Student: The target is a DUF305 domain-containing protein from Pseudomonadota.

Target sequence: MMKIQSLALILALSALPASAQAQGMHGGHSGHSTPAQTTQRVDTPATQAYRQANEAMHRNMDIVFSGDPDVDFVRGMIPHHQGAIDMANVALQHGKDEQVRKWATDVIREQEREIAEMRDWLKKKGVE

Starting minibinder: MSKPEREAEIYLMYVEKLFEAVEKGDMKLLEKAEKDFRKVAKGFENPDYLDFFLGIVKTAREKIEAQ

Predicted complex (target, then binder):
Amino acid sequence: MMKIQSLALILALSALPASAQAQGMHGGHSGHSTPAQTTQRVDTPATQAYRQANEAMHRNMDIVFSGDPDVDFVRGMIPHHQGAIDMANVALQHGKDEQVRKWATDVIREQEREIAEMRDWLKKKGVE
Amino acid sequence: MSKPEREAEIYLMYVEKLFEAVEKGDMKLLEKAEKDFRKVAKGFENPDYLDFFLGIVKTAREKIEAQ
């Protein structure tokens, strides 16, 4: 279907307690709209897990660029795919919809395969 | 098939058992799946799969207990 819509992200996550609240992020100027992430309408364990997966993925995608666009694509896509696997696992843990479960299991299976192929490609090029 | 791919396939097979347990309201099936996967996962290279699995066990147990 639409390539943009079907791509999932992110990854590998530490288990953090869900006790954090937004009150500490400002600003101190209560009249301004600089709200913390915890001001979102929904803040459940699943939402926190998705947020954590997204943050970890962005950290892990901050690779050292070689300047070779093929190598840099592969080096960046491995942590991107791991992030998608992590989000799929959040969906398997917290969701219940059969179609979403099917998509999540397919993401895990397909992106583990692609990660393995990408790692092998880097190894064969000597740029792991 | 690489080791991570094989580990993912095994993991997904056991996750399916957890979903089956929830559908049937079968706590014994859930507990057996957990016990068996803990044993199999000792051989895994990727330690994340056990953590993911135990997270699903937790929510599956809650769903069965709510039935």
């Amino acid at each position: 279907m639409m390539k943009i819509q079907s791509l999932a992200l992110i990854l590998a996550l530490s288990a953090l307690p869900a006790s954090a609240q937004a009150q500490g992020m400002h600003g101190g100027h209560s009249g301004h709209s600089t709200p913390a992430q915890t001001t979102q309408r929904v803040d459940t364990p699943a939402t926190q897990a998705y947020r954590q997966a997204n943050e970890a993925m962005h950290r892990n995608m901050d690779i050292v660029f070689s300047g070779d666009p093929d190598v840099d694509f592969v080096r960046g896509m491995i942590p991107h795919h791991q992030g998608a696997i992590d989000m799929a696992n959040v969906a398997l843990q917290h969701g219940k919809d059969e179609q979403v479960r099917k998509w999540a299991t397919d993401v895990i299976r397909e992106q583990e395969r692609e990660i393995a192929e990408m790692r092998d490609w880097l190894k064969k090029k000597g740029v792991e | 098939m690489s080791k991570p791919e094989r580990e993912a396939e095994i993991y997904l097979m056991y996750v399916e058992k957890l979903f089956e347990a929830v559908e049937k309201g079968d706590m014994k099936l859930l507990e057996k799946a957990e016990k068996d996967f803990r044993k199999v996962a000792k051989g895994f290279e990727n330690p994340d799969y056990l953590d993911f699995f135990l997270g699903i066990v937790k929510t599956a147990r809650e769903k069965i207990e709510a039935q």

Tutor: All structures and binding effects here are computed predictions, not experimental findings.

Student: In the binder, E5 rests against target R113, F52 against N89, and K63 hydrogen-bonds to the G95 backbone. True or false: E5L/F52M/K63Y would boost affinity.

Tutor: False; predicted affinity drops sharply. No reliable pose emerges, and blame can't be divided among the mutations. The starting design remains the parent.

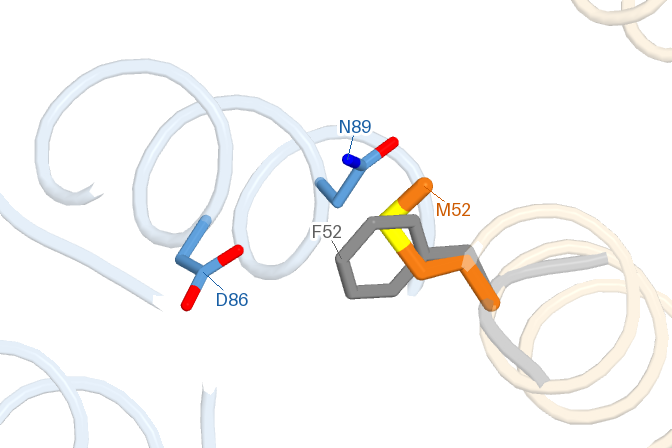
F52M overlaid on the parent's pose near D86 and N89, with the old side chain gray, the new one orange and target residues blue. Throughout, dashed lines are the polar contacts of just the one model drawn; the text counts only contacts that most of the models share.

Student: L12, on the binder's first helix, packs against target T105, I108 and R109. Does L12V bring about stronger binding?

Tutor: No, predicted binding weakens. Valine reaches the same residues and some packing appears elsewhere, but binder G55 loses its backbone hydrogen bond to Q93. The shorter side chain may seat the binder less well, so L12 stays.

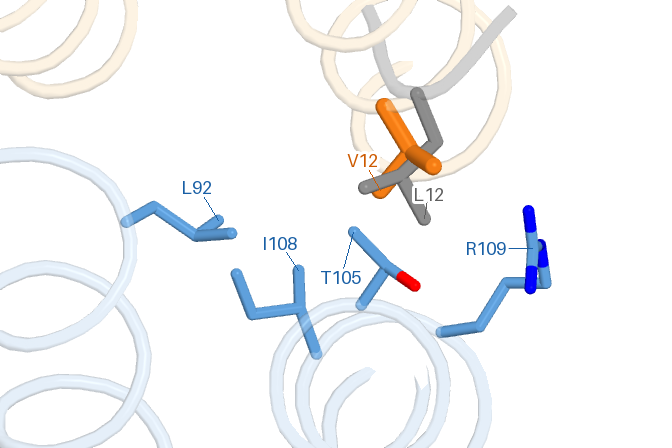
L12V with target L92, T105, I108 and R109.

Student: Y11 hydrogen-bonds to target N89 and packs against it. I'm worried Y11H might wreck binding. Should I be?

Tutor: No, it is predicted to enhance it greatly. Histidine keeps the hydrogen bond without the packing, the pose shifts, and binder Y49 now leans on target E112. Perhaps the smaller ring lets the binder settle better. This becomes the parent.

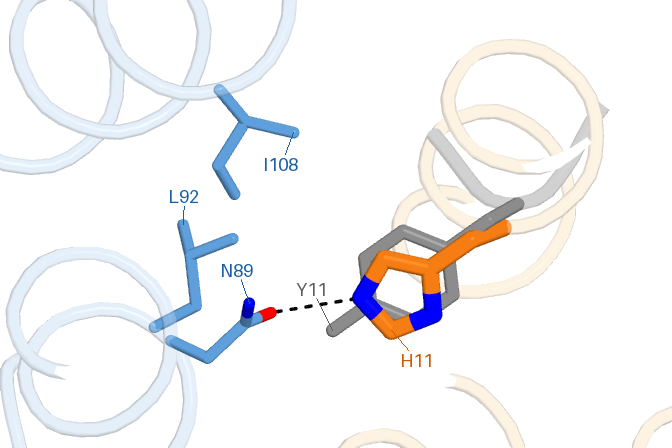
Y11H with target N89, L92 and I108.

Student: E5 now lies against target E112 and R113. Does E5R disrupt association?

Tutor: Yes, severely, in the prediction. Arginine touches both and A116 too, but it puts a positive charge beside R113, which probably outweighs the added contact. We keep E5.

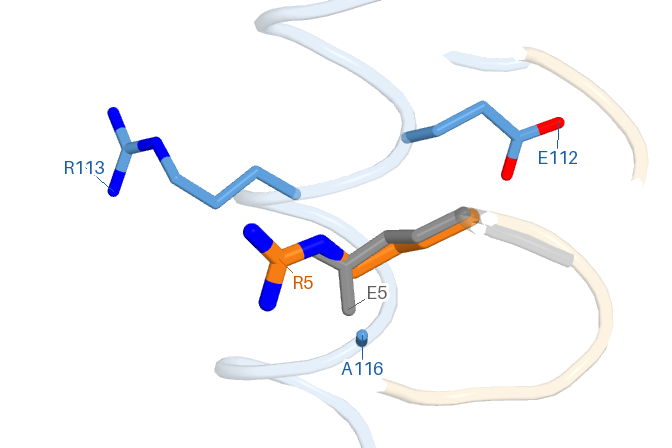
E5R with target E112, R113 and A116.

Student: I need a binder at least as good as the parent. F19 packs on target L92 and R101, while loop residue N46 grazes Q82 and E112. Does F19W/N46D clear that bar?

Tutor: No, it is predicted to fall far short, with no dependable pose. Tryptophan could crowd its site, or aspartate could repel E112.

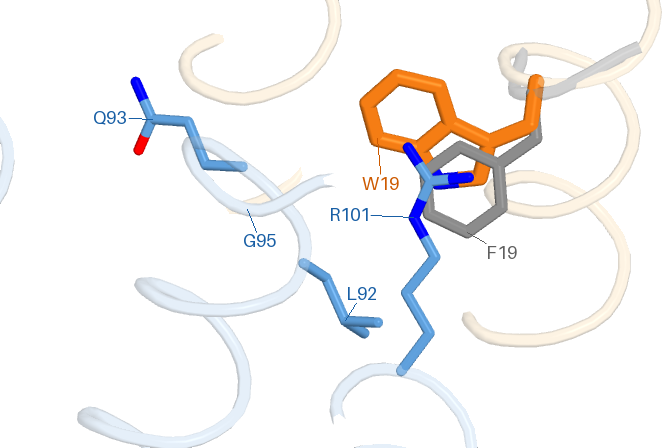
F19W overlaid on the parent's pose near target L92, Q93, G95 and R101.

Student: Binder A8 sits against target E112, between E5 on E112 and R113, and L12 on T105, I108 and R109. True or false: E5R/A8L/L12Y would raise affinity.

Tutor: False; computed affinity plunges and the placement is uncertain. E5R is damaging alone, so this says little about the two bulkier side chains.

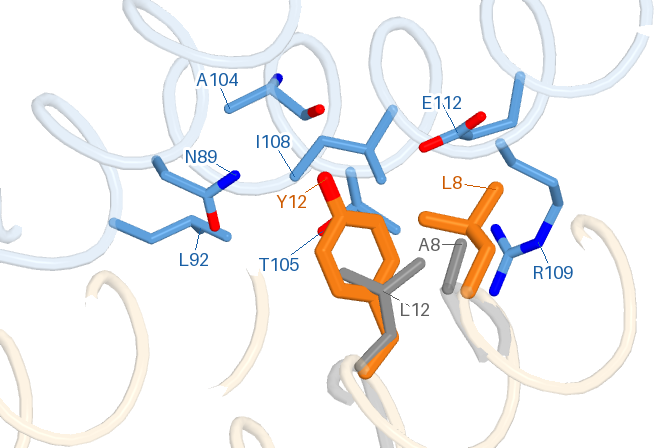
L12Y and A8L overlaid on the parent's pose near target T105, I108, R109 and E112.

Student: F19 contacts target L92 and R101, F52 contacts D86 and N89, and L29, on the second helix, has no lasting target contact. Does F19K/L29A/F52Y strengthen binding?

Tutor: Yes, stronger binding is predicted, making this the parent. K19 forms a salt bridge with target E98 and still lies against R101. Y52 adds packing on I85 and a hydrogen bond to D86, while A29 stays off the interface. Binder T59 also moves its hydrogen bond from Q93's backbone to its side chain. Pairing with the two acidic residues plausibly helps, though this mutant can't apportion credit.

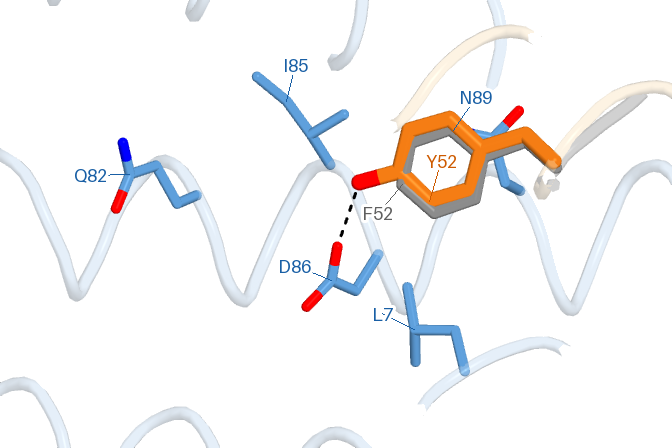
F52Y with target Q82, I85, D86 and N89.

Student: K19 has that bridge to E98, and binder D48 only brushes target K3. Should I worry that K19N/D48W might ruin binding?

Tutor: Yes, binding is predicted to worsen greatly, without a trustworthy pose. Asparagine is short and neutral, so it can't form the salt bridge, but the bulky tryptophan may also matter. The parent stands.

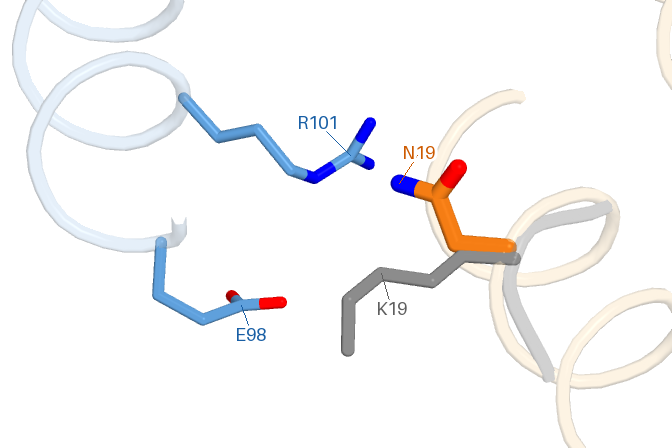
K19N overlaid on the parent's pose near target E98 and R101.

Student: Y52 packs on target I85, D86 and N89 and hydrogen-bonds to D86. Does reverting it, Y52F, disrupt association?

Tutor: Yes, modelled association weakens. Phenylalanine keeps the packing but loses the hydrogen bond. Only the hydroxyl differs, which suggests that bond is valuable. Y52 stays.

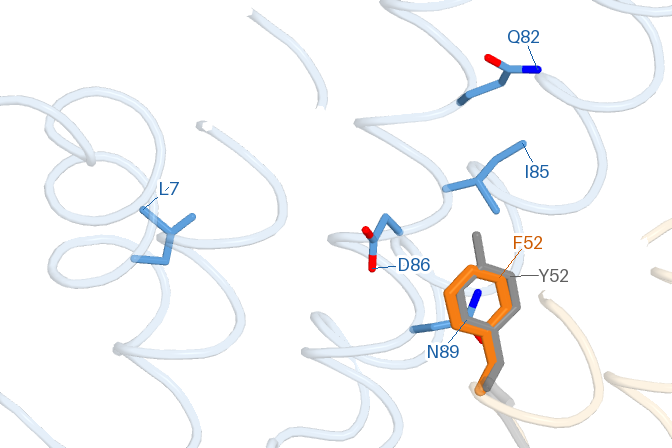
Y52F with target Q82, I85, D86 and N89.

Student: E5 sits on target E112 and R113, and K63 now just skims Q93 and G95. Is E5K/K63S at least as good as the parent?

Tutor: No, it is predicted to be much worse, and its pose is unreliable. Lysine may repel R113, as arginine seems to, though K63S could contribute.

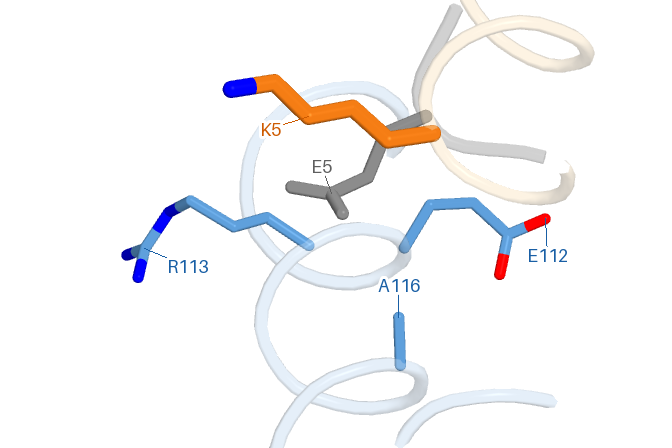
E5K with target E112, R113 and A116.

Student: Binder V15 lightly touches target L92 and R101, while P47 and D51, on the third helix, make no consistent target contact. True or false: V15W/P47L/D51F would boost affinity.

Tutor: False; expected affinity falls steeply. With no credible pose, contacts can't explain why. Tryptophan might simply be too large at position 15.

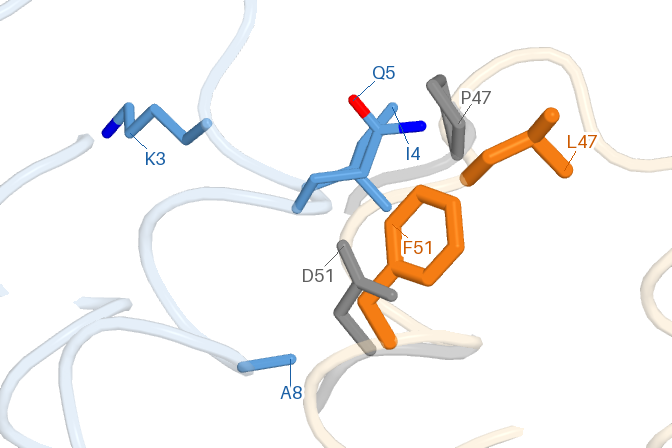
D51F and P47L overlaid on the parent's pose near target K3, I4, Q5 and A8.

Student: N46 grazes target E112, and Y52 holds I85, D86 and N89. Does N46H/Y52M bring about tighter binding?

Tutor: No, predicted binding is far weaker, with no clear placement. Methionine lacks both the ring and the hydroxyl, a likely cost, but N46H isn't tested separately.

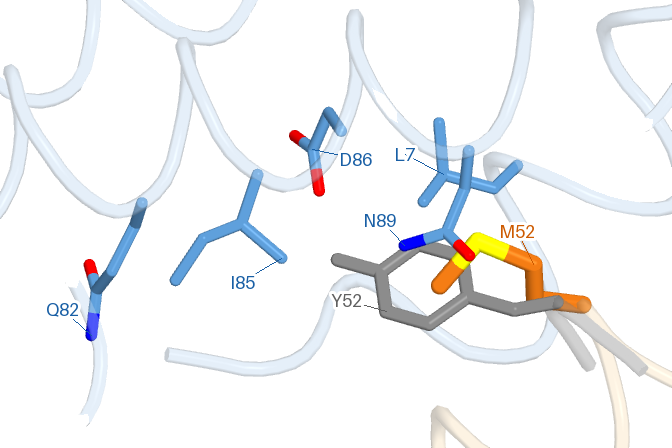
Y52M overlaid on the parent's pose near target Q82, I85, D86 and N89.

Student: Y49 packs on target E112 and hydrogen-bonds to it, while D51 has no regular partner there. I'm worried about Y49F/D51F. Should I be?

Tutor: Yes, binding is expected to suffer badly, and no convincing pose appears. Y49F removes the hydroxyl that bonds to E112. However, D51F also appears in the previous mutant at that position, which fares poorly too, so either could be responsible.

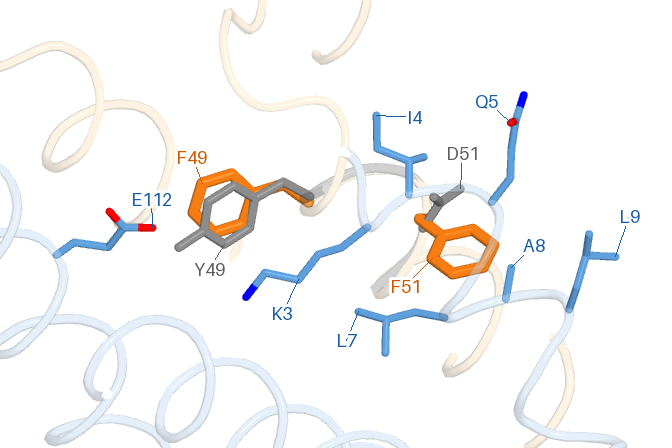
D51F and Y49F overlaid on the parent's pose near target K3, I4, Q5, L7, A8, L9 and E112.

Student: E5 meets target E112 and R113; L12 meets T105, I108 and R109; Y52 meets I85, D86 and N89. Does E5Q/L12I/Y52A disrupt association?

Tutor: Yes, heavily, according to the prediction. The binder shifts, Q5 and A52 hold no lasting contacts, and I12 lands on N89 instead. Altering several anchors together probably costs it the original seating.

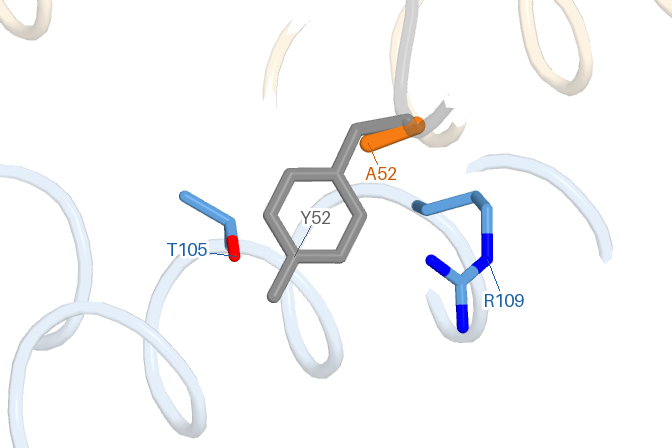
Y52A near target T105 and R109, with the parent overlaid on the new pose.

Student: Binder E9 forms a salt bridge with target R109, K19 forms one with E98, and E5 lies along E112 and R113. Does E5S/E9N/K19S at least match the parent?

Tutor: No, it falls well short in the prediction and has no settled pose. Neutral replacements can't make either salt bridge, which is a plausible cause. The parent is unchanged.

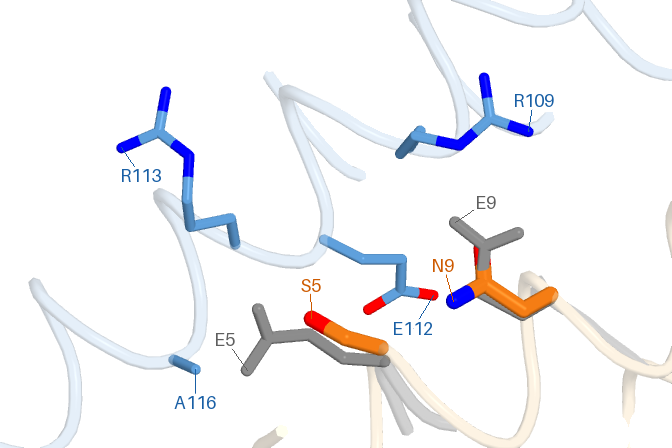
E5S and E9N overlaid on the parent's pose near target R109, E112, R113 and A116.

Student: On the third helix, D48 brushes target K3, and K63 skims Q93 and G95. True or false: D48K/K63R would boost affinity.

Tutor: True, predicted affinity goes up, and both mutations are kept. K48 forms a salt bridge with target D86. R63 hydrogen-bonds to the backbone of H94 and G95 and packs against K96, despite their like charges. Arginine's several donors suit backbone carbonyls, but either mutation could supply the gain.

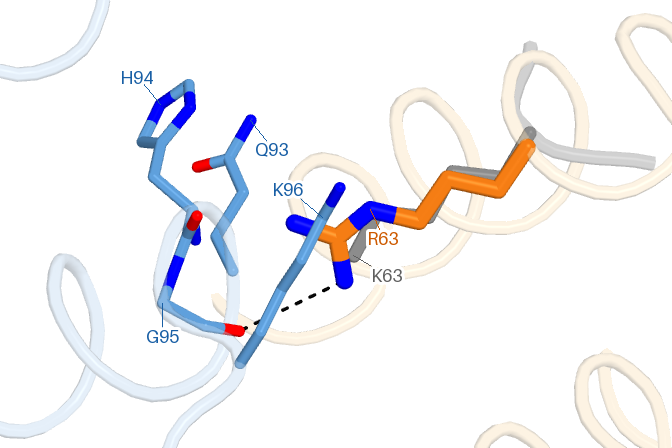
K63R with target Q93, H94, G95 and K96.

Student: Which design is best overall?

Tutor: That one, carrying Y11H/F19K/L29A/D48K/F52Y/K63R. It has a confidently modelled interface and is predicted to bind far better than the start.

Final sequence: MSKPEREAEIHLMYVEKLKEAVEKGDMKALEKAEKDFRKVAKGFENPKYLDYFLGIVKTARERIEAQ

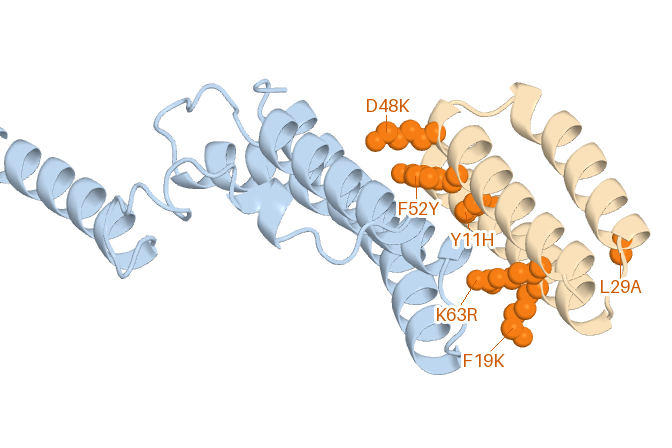
The final complex, with the target pale blue, the binder pale orange and side chains that differ from the start as orange spheres.

Student: So what does this target want from a binder?

Tutor: On the binder's first helix, the predictions favor glutamates at 5 and 9 facing target R113 and R109, histidine at 11 bonding to N89, and leucine at 12 against T105, I108 and R109. Lysine at 19 pairs with E98.

On the third helix, they favor tyrosines at 49 and 52, bonding to target E112 and D86, with lysine at 48 also reaching D86. G55, I56 and T59 hold the area around target L92 and Q93, and arginine at 63 meets the backbone of H94 and G95.

Single mutations give the clearest evidence: the predictions disfavor arginine at 5, valine at 12, tyrosine at 11 relative to histidine, and losing the hydroxyl at 52. From combined mutations, they more tentatively warn against removing salt bridges or adding bulky hydrophobic residues around the interface.